Scientist: The target is a bacterial response regulator receiver domain-containing protein: MPIRQKIVAVVDDDRSMLKAIERLLGARGFRVEVSLSAEAFLASGASEYADCLLLDIQLGQMSGLELRRQLAKCGCTIPVIFITAVDAESTRQEALKAGCAGFLRKPFPSHLLFAAIQKALG

The starting minibinder is: MLSKREIVEKIAERYRSKGYKVRVERLDNGSIFVFAYDKNGNPVDELFVSNEVSYDSLLLYYEKVIQ

Computed backbone of the complex, before any changes:
Amino acid sequence: MPIRQKIVAVVDDDRSMLKAIERLLGARGFRVEVSLSAEAFLASGASEYADCLLLDIQLGQMSGLELRRQLAKCGCTIPVIFITAVDAESTRQEALKAGCAGFLRKPFPSHLLFAAIQKALG
Amino acid sequence: MLSKREIVEKIAERYRSKGYKVRVERLDNGSIFVFAYDKNGNPVDELFVSNEVSYDSLLLYYEKVIQ
């Protein structure tokens, strides 16, 4: 039985991180949709069709936490995995309050990324 | 005091101590991939260290995440 290719949206203002995730997930058969900002992600429409969102908390203008809250207000049910270089417990607690399917600290090994995505996809 | 490059070398050595073969790929912008392979050449893990990853985050990964 053929399985539809899963689409992972990724929002991070670090271009090298986006390229790395494209390489890692592409090798595993995922389709990857990248955006350099929260605003670019919203303009892309990927929230309507992506199966999972990898979301950096530290974005330029709109933060990843602000984007998550906006998606919730719009009724978007896409599972969100937060990614962050921030090692503050208060940031982790804010992510949990906003609702997330996972939380990863940079740098992370690929096996933790894949596990978080599989869990989010159910 | 270890540099970020030296911490990456220690991460690679920890993979090697587990019996993995390790390749380190340095990118033009200073970012680093670490690839770990088993004895049969199968990929076991990959780590991407963006050039923007802080020293503290990388040290934390080495001390608490990689086993």

Colleague: Every structure and effect on binding here comes from computation, not experiment.

Scientist: Take p.Glu25Tyr/p.Leu47Phe/p.Tyr61Met. Binder Glu25 forms a salt bridge with target Arg23, Leu47 rests on target Pro107 and Phe108, and Tyr61 on target Pro107 and Pro109. Is binding increased, decreased or unchanged?

Colleague: Greatly decreased, in the prediction. No reliable bound arrangement emerges, and the three replacements' effects cannot be separated.

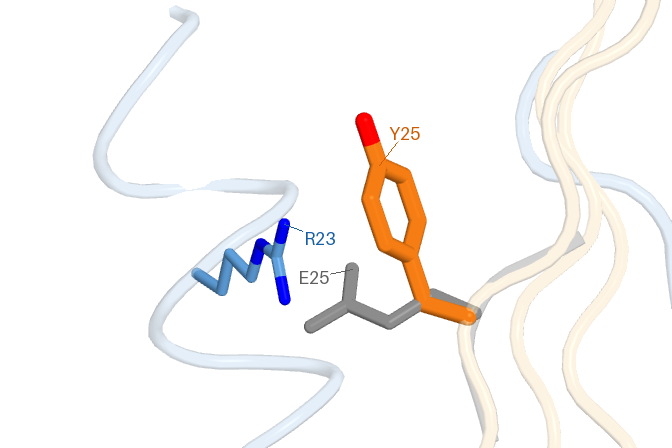
Replacement p.Glu25Tyr near target Arg23, overlaid on the earlier pose, with the old side chain gray, the new orange and the target blue. The close-ups each come from a single predicted structure, whose polar contacts are dashed; the description keeps to bonds found in a majority of the models.

Scientist: Binder loop residue Ser50 hydrogen-bonds to target Asp14 and Ser16. What's the verdict on p.Ser50Asn?

Colleague: Unfavorable: much weaker predicted binding, with no dependable pose. Asparagine is also polar, but its longer side chain probably fits poorly where a small hydroxyl sits.

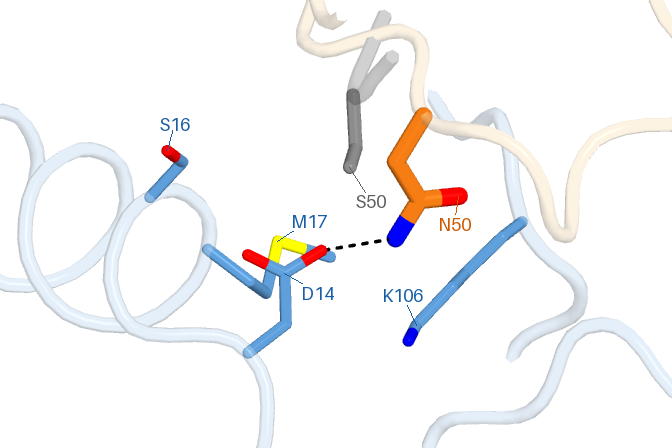
Replacement p.Ser50Asn with target Asp14, Ser16, Met17 and Lys106.

Scientist: Binder Glu46 contacts target Leu24, Arg28 and Ser110; Phe48 covers target Ser16, Met17 and Ala20; Glu52 lies against target Asp14. Does p.Glu46Tyr/p.Phe48Leu/p.Glu52Lys retain, exceed or fall short of the starting design's binding?

Colleague: It is predicted to fall far short. The binder's placement becomes uncertain, and no single replacement can be blamed.

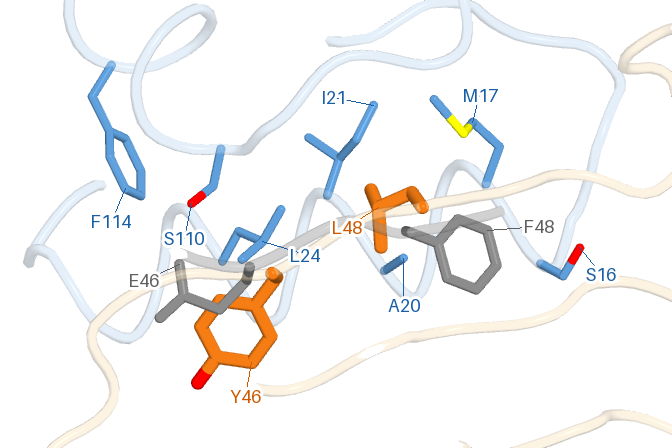
Replacements p.Glu46Tyr/p.Phe48Leu with target Met17, Ala20, Leu24 and Ser110.

Scientist: Leu60, on the binder's second helix, leans against target Asp87. What is the net effect of p.Leu60Lys?

Colleague: A predicted gain in binding, making this mutant the incumbent, the design to beat. Lysine keeps the contact and adds a salt bridge to Asp87, the likely benefit. Binder Asn29 and Ser31 also gain hydrogen bonds to target Ser16, and binder Val53 meets target Lys106.

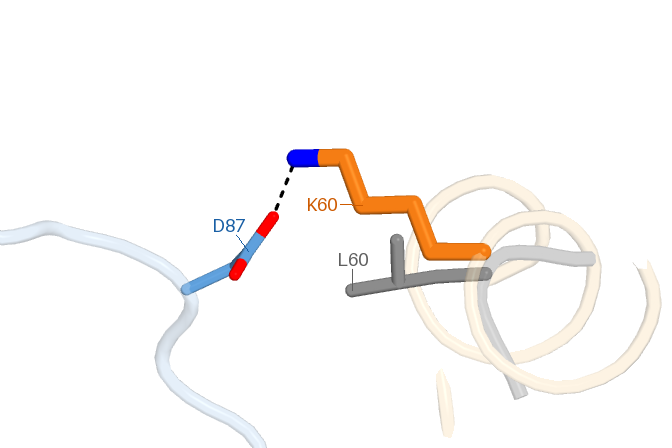
Replacement p.Leu60Lys with target Asp87.

Scientist: Glu46, on the binder's third strand, touches target Leu24 and hydrogen-bonds to target Ser110 through backbone and side chain. How would you classify p.Glu46Tyr alone?

Colleague: Predicted binding is sharply decreased, with no convincing complex. A bulky ring probably cannot reproduce glutamate's hydrogen bonding and may disturb the backbone pairing.

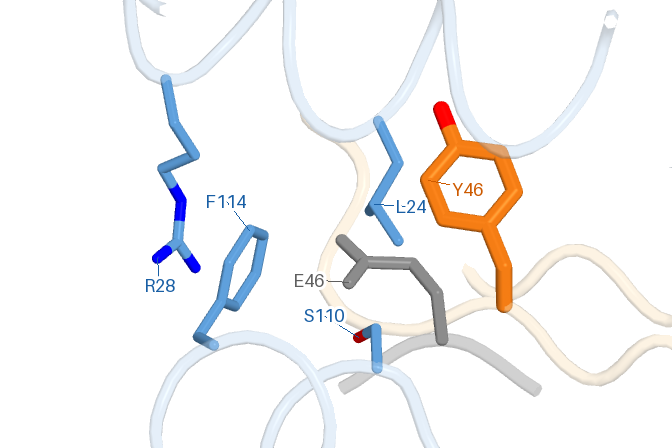
Replacement p.Glu46Tyr with target Leu24, Arg28, Ser110 and Phe114.

Scientist: Tyr61, on the binder's second helix, lies against target Pro107 and Pro109. Your verdict on p.Tyr61Ile?

Colleague: Unfavorable: far weaker modelled binding, and no trustworthy pose. Aromatic faces pack well against proline rings, and branched isoleucine likely cannot supply that flat surface.

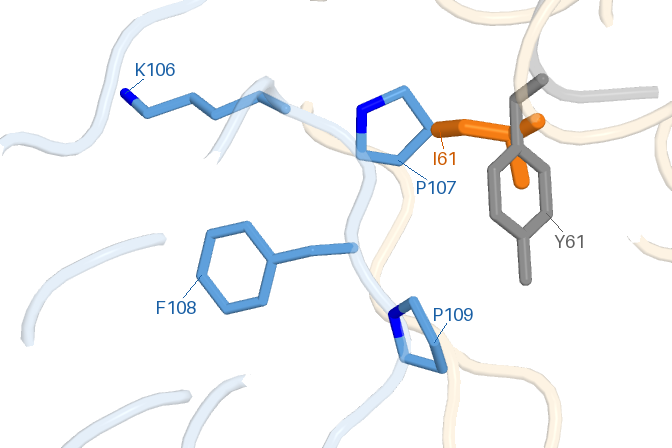
Replacement p.Tyr61Ile overlaid on the earlier pose, with target Lys106 through Pro109.

Scientist: Asp45, on the binder's third strand, hydrogen-bonds to the backbones and side chains of target Ser110 and His111. How does p.Asp45Gln compare with the incumbent?

Colleague: Its computed binding falls far short, with no secure placement. A short carboxylate suits the exposed backbone amides at the start of a target helix; longer, neutral glutamine probably loses that fit.

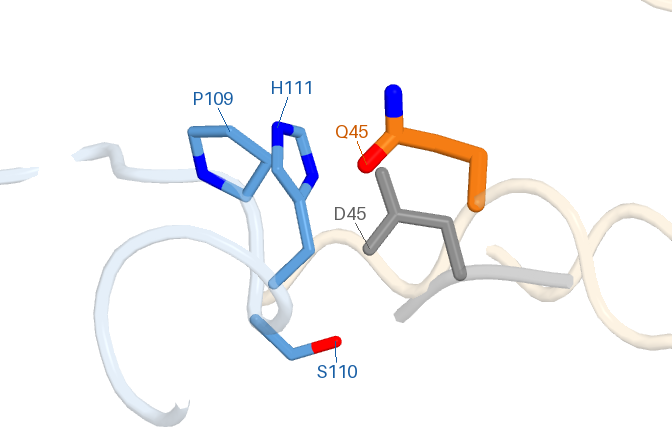
Replacement p.Asp45Gln with target Pro109, Ser110 and His111.

Scientist: Binder Lys60 pairs with target Asp87. What's the net effect of p.Lys60Arg?

Colleague: Essentially none is predicted, so lysine stays. Arginine keeps the salt bridge, though it approaches the like-charged target Arg105. Either positive side chain seems to serve.

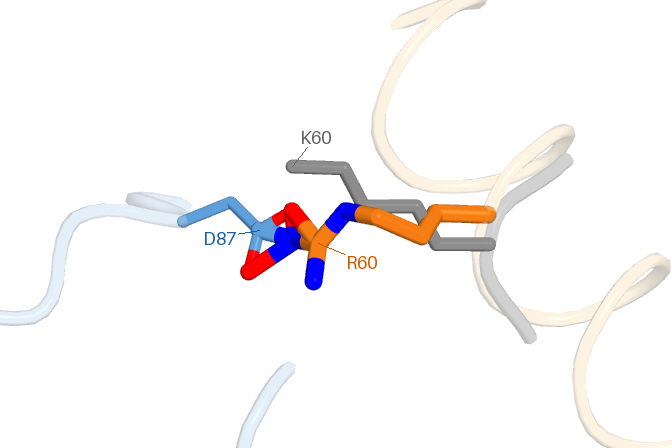
Replacement p.Lys60Arg with target Asp87.

Scientist: In the incumbent, Ser50 hydrogen-bonds to target Asp14. Does p.Ser50Asp raise binding, lower it or leave it unchanged?

Colleague: It lowers predicted binding greatly, leaving the pose unresolved. Exchanging a hydrogen-bond donor for a negative charge beside Asp14 probably causes repulsion.

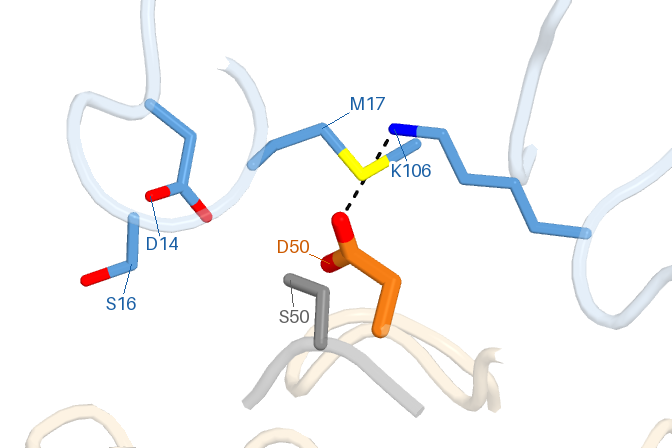
Replacement p.Ser50Asp with target Asp14, Ser16, Met17 and Lys106.

Scientist: Glu52, in the same binder loop, rests against target Asp14. What's the verdict on p.Glu52Lys alone?

Colleague: Favorable: much stronger predicted binding, and a new incumbent. Lys52 still touches Asp14, without a salt bridge, while binder Ser31 loses its bond to target Ser16. Relief of charge repulsion is the likely reason. Its companions in the earlier triple mutant apparently masked the benefit.

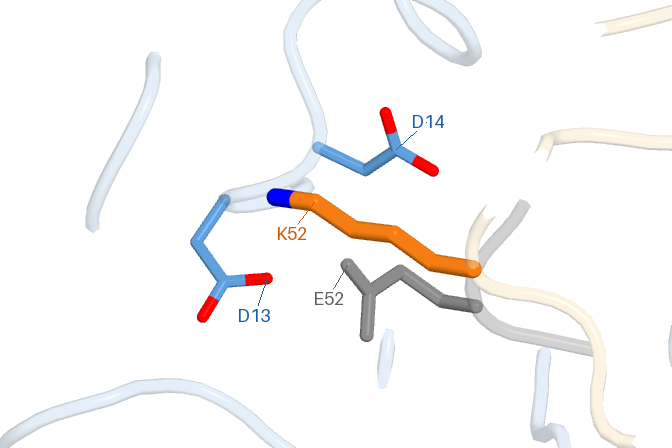
Replacement p.Glu52Lys with target Asp13 and Asp14.

Scientist: Binder loop residue Asn51 has no consistent target contact. Does p.Asn51Tyr match, exceed or trail the incumbent?

Colleague: It roughly matches it in predicted binding and is not kept. Tyrosine finds no steady partner either, which may explain the tolerance. Elsewhere, binder Glu46 and Val49 gain contacts with target Arg23 and Pro107, respectively, while binder Phe48 and Lys52 lose theirs with target Ala20 and Asp14.

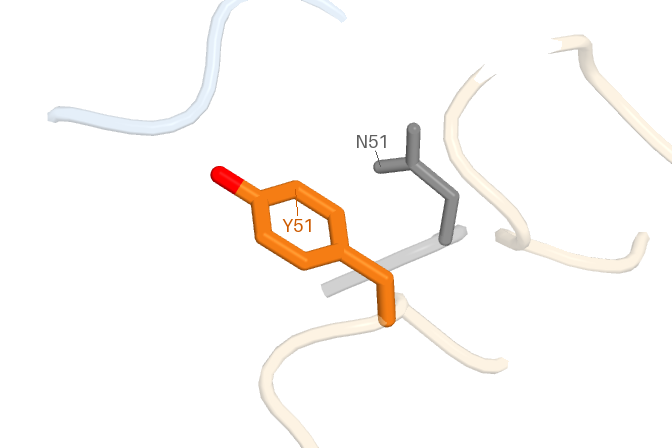
Replacement p.Asn51Tyr, with no target residue near enough to draw.

Scientist: Phe33, on the binder's second strand, covers target Ala20, Arg23 and Leu24; binder Arg5 and Asn51 lack steady contacts. What is the net effect of p.Arg5Lys/p.Phe33Met/p.Asn51Tyr?

Colleague: A large predicted loss. Met33 only grazes Ala20 and Arg23, Tyr51 touches target Asp14, and Lys5 stays unengaged. Thinner packing at position 33 may contribute, but this mutant does not isolate it.

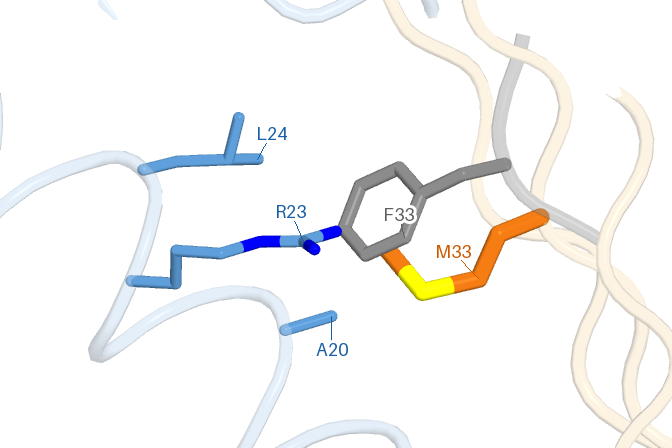
Replacement p.Phe33Met with target Ala20, Arg23 and Leu24.

Scientist: Binder Glu25 pairs with target Arg23, Leu47 meets target Pro107 and Phe108, and Phe48 covers the target helix around Met17. How would you classify p.Glu25Ser/p.Leu47Ala/p.Phe48Arg?

Colleague: Expected binding is greatly decreased, and no clear pose emerges. Removing a salt bridge, shrinking a hydrophobic side chain and placing charge on a largely nonpolar patch could each contribute.

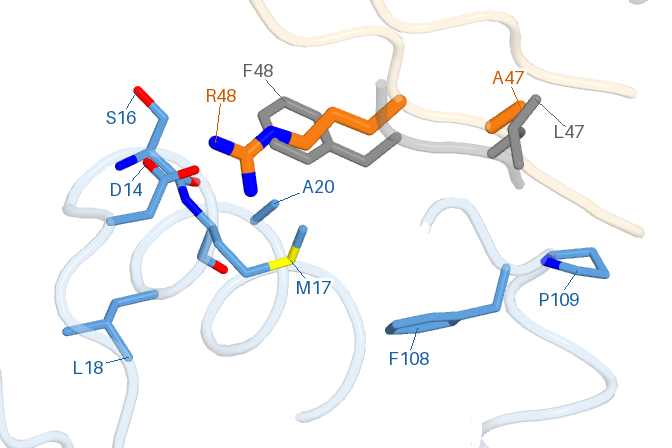
Replacements p.Leu47Ala/p.Phe48Arg overlaid on the earlier pose, with target Met17, Ala20, Phe108 and Pro109.

Scientist: Back to binder Phe33, against target Ala20, Arg23 and Leu24. Your verdict on p.Phe33Leu?

Colleague: Unfavorable: far weaker computed binding, without a reliable complex. Leucine is hydrophobic too, but may lack the reach or shape needed among these neighbors.

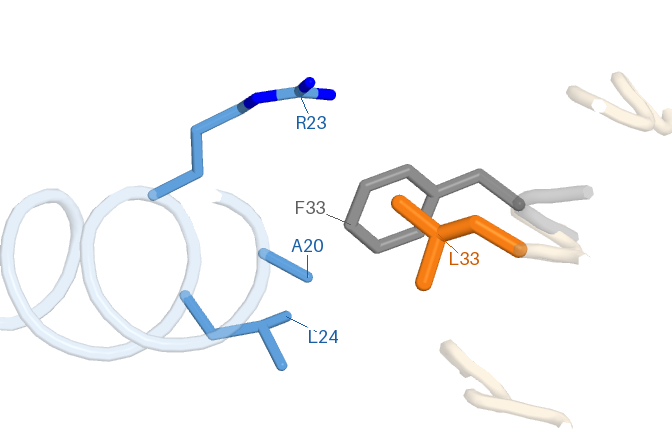
Replacement p.Phe33Leu with target Ala20, Arg23 and Leu24.

Scientist: Phe48, on the binder's third strand, lies across target Ser16, Met17 and Ala20. Does p.Phe48Asn retain, exceed or fall short of the incumbent's binding?

Colleague: It falls far short in the prediction, and its placement is uncertain. Small, polar asparagine presumably cannot replace the ring's broad nonpolar contact.

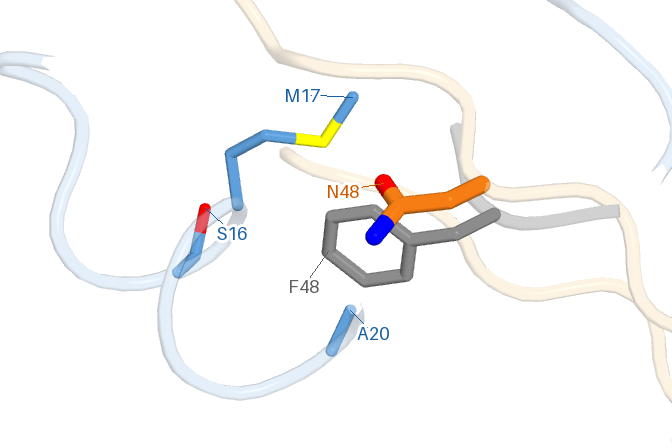
Replacement p.Phe48Asn with target Ser16, Met17 and Ala20.

Scientist: Binder Ser17, on the first helix, has no steady contact; Phe33 covers target Ala20, Arg23 and Leu24; and Phe35 also touches that arginine. What's the net effect of p.Ser17Lys/p.Phe33Met/p.Phe35Ile?

Colleague: A gain in predicted binding, so all three enter the incumbent. Lys17 has no steady partner, Met33 only brushes those three target residues, and Ile35 skims the arginine. These contacts don't explain the gain. Met33 also appeared in a much poorer mutant, so its surroundings may matter.

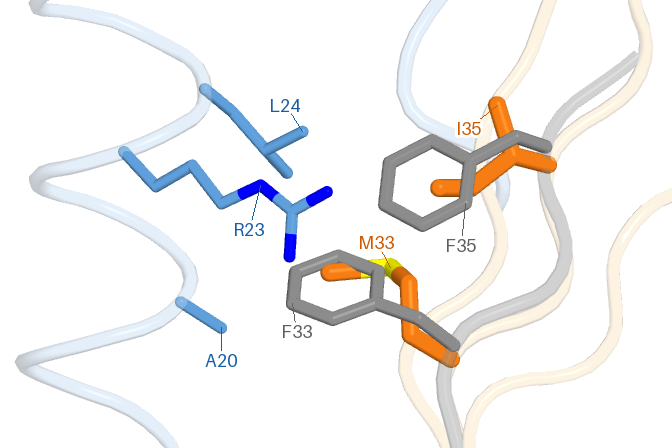
Replacements p.Phe33Met/p.Phe35Ile with target Ala20, Arg23 and Leu24.

Scientist: Binder Asp45 bonds to target Ser110 and His111, Glu46 to target Ser110 and Arg28, and Ser57 to the backbone of target Ala85. Is binding increased, decreased or unchanged by p.Asp45Ser/p.Glu46Leu/p.Ser57Leu?

Colleague: Steeply decreased, as modelled, with no dependable arrangement. Losing several polar interactions together is the likely cause, though each replacement's share is unknown.

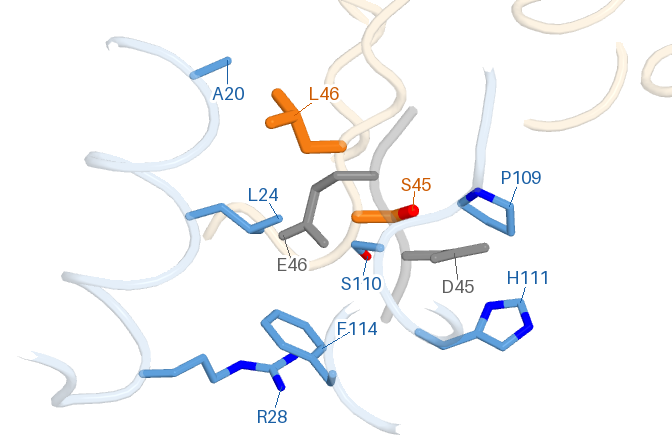
Replacements p.Asp45Ser/p.Glu46Leu with target Leu24, Arg28, Ser110 and His111.

Scientist: Binder Tyr61 still rests on target Pro107 and Pro109. What's the verdict on p.Tyr61Phe?

Colleague: Unfavorable: weaker predicted binding. The ring still meets both prolines, but binder Glu25 loses its salt bridge to target Arg23, and binder Leu47 its contact with target Pro109. The hydroxyl may help position the binder, though the contacts don't show how.

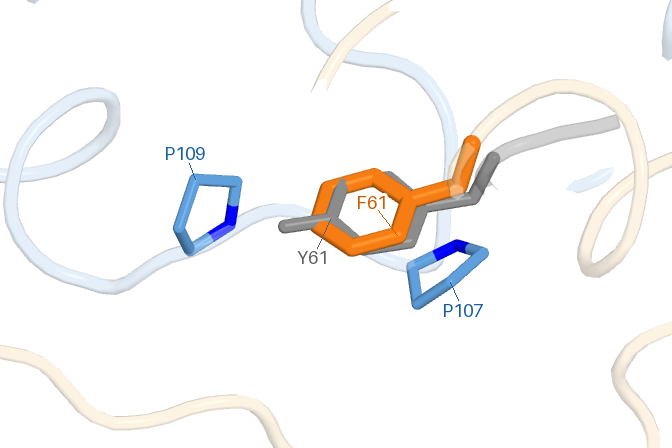
Replacement p.Tyr61Phe with target Pro107 and Pro109.

Scientist: Binder Arg14 has no steady contact, Phe48 covers target Ser16, Met17 and Ala20, and Ser50 bonds to target Asp14. How does p.Arg14Tyr/p.Phe48Leu/p.Ser50Asp compare with the incumbent?

Colleague: Its predicted binding falls far short. Tyr14 stays unengaged, and Leu48 touches target Met17 and Leu24. Asp50 meets target Met17 and pairs with target Lys106, but sits near target Asp12 and Asp14. Among other shifts, binder Lys52 leaves target Asp14 for target Asp56 and Gln58, and binder Lys60 loses its packing against target Asp87. Repulsion and altered packing plausibly outweigh the new bonds.

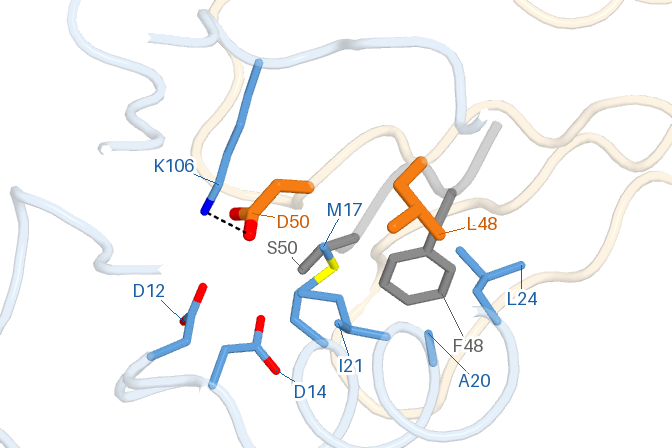
Replacements p.Phe48Leu/p.Ser50Asp with target Asp12, Asp14, Met17, Leu24 and Lys106.

Scientist: Which design comes out best overall?

Colleague: The one carrying p.Ser17Lys/p.Phe33Met/p.Phe35Ile/p.Glu52Lys/p.Leu60Lys, with a confidently modelled interface and far better predicted binding than the start. Its sequence is: MLSKREIVEKIAERYRKKGYKVRVERLDNGSIMVIAYDKNGNPVDELFVSNKVSYDSLLKYYEKVIQ

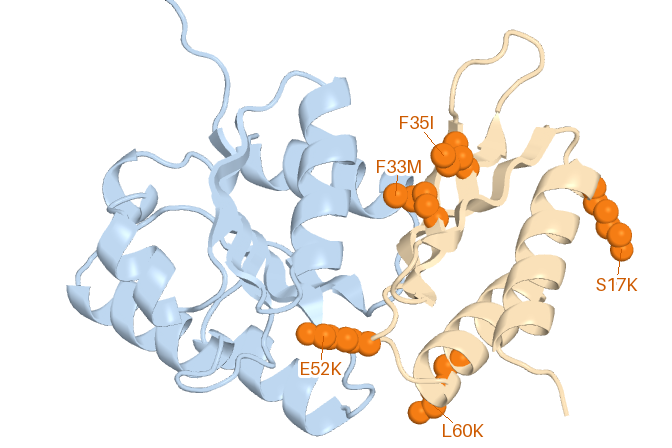
The final complex, with the target pale blue, the binder pale orange and side chains differing from the start as orange spheres.

Scientist: So what does this target want from a binder?

Colleague: The predictions favor an interface built around the binder's third strand: Asp45 and Glu46 bonding to the start of the target helix at Ser110, hydrophobic Leu47 against target Pro107 through Pro109, and aromatic Phe48 over target Met17 and Ala20. Binder position 61 does best with tyrosine against those prolines.

Near the target's acidic residues, they favor a small hydroxyl at binder position 50, lysine at 52, and lysine or arginine at 60. Binder positions 33 and 35 are less clear, since methionine and isoleucine come out ahead only as a set with Lys17.

They argue against negative charge at binder positions 50 and 52, larger side chains at 45, 46 and 50, leucine for Phe33, and giving up the rings at 48 and 61.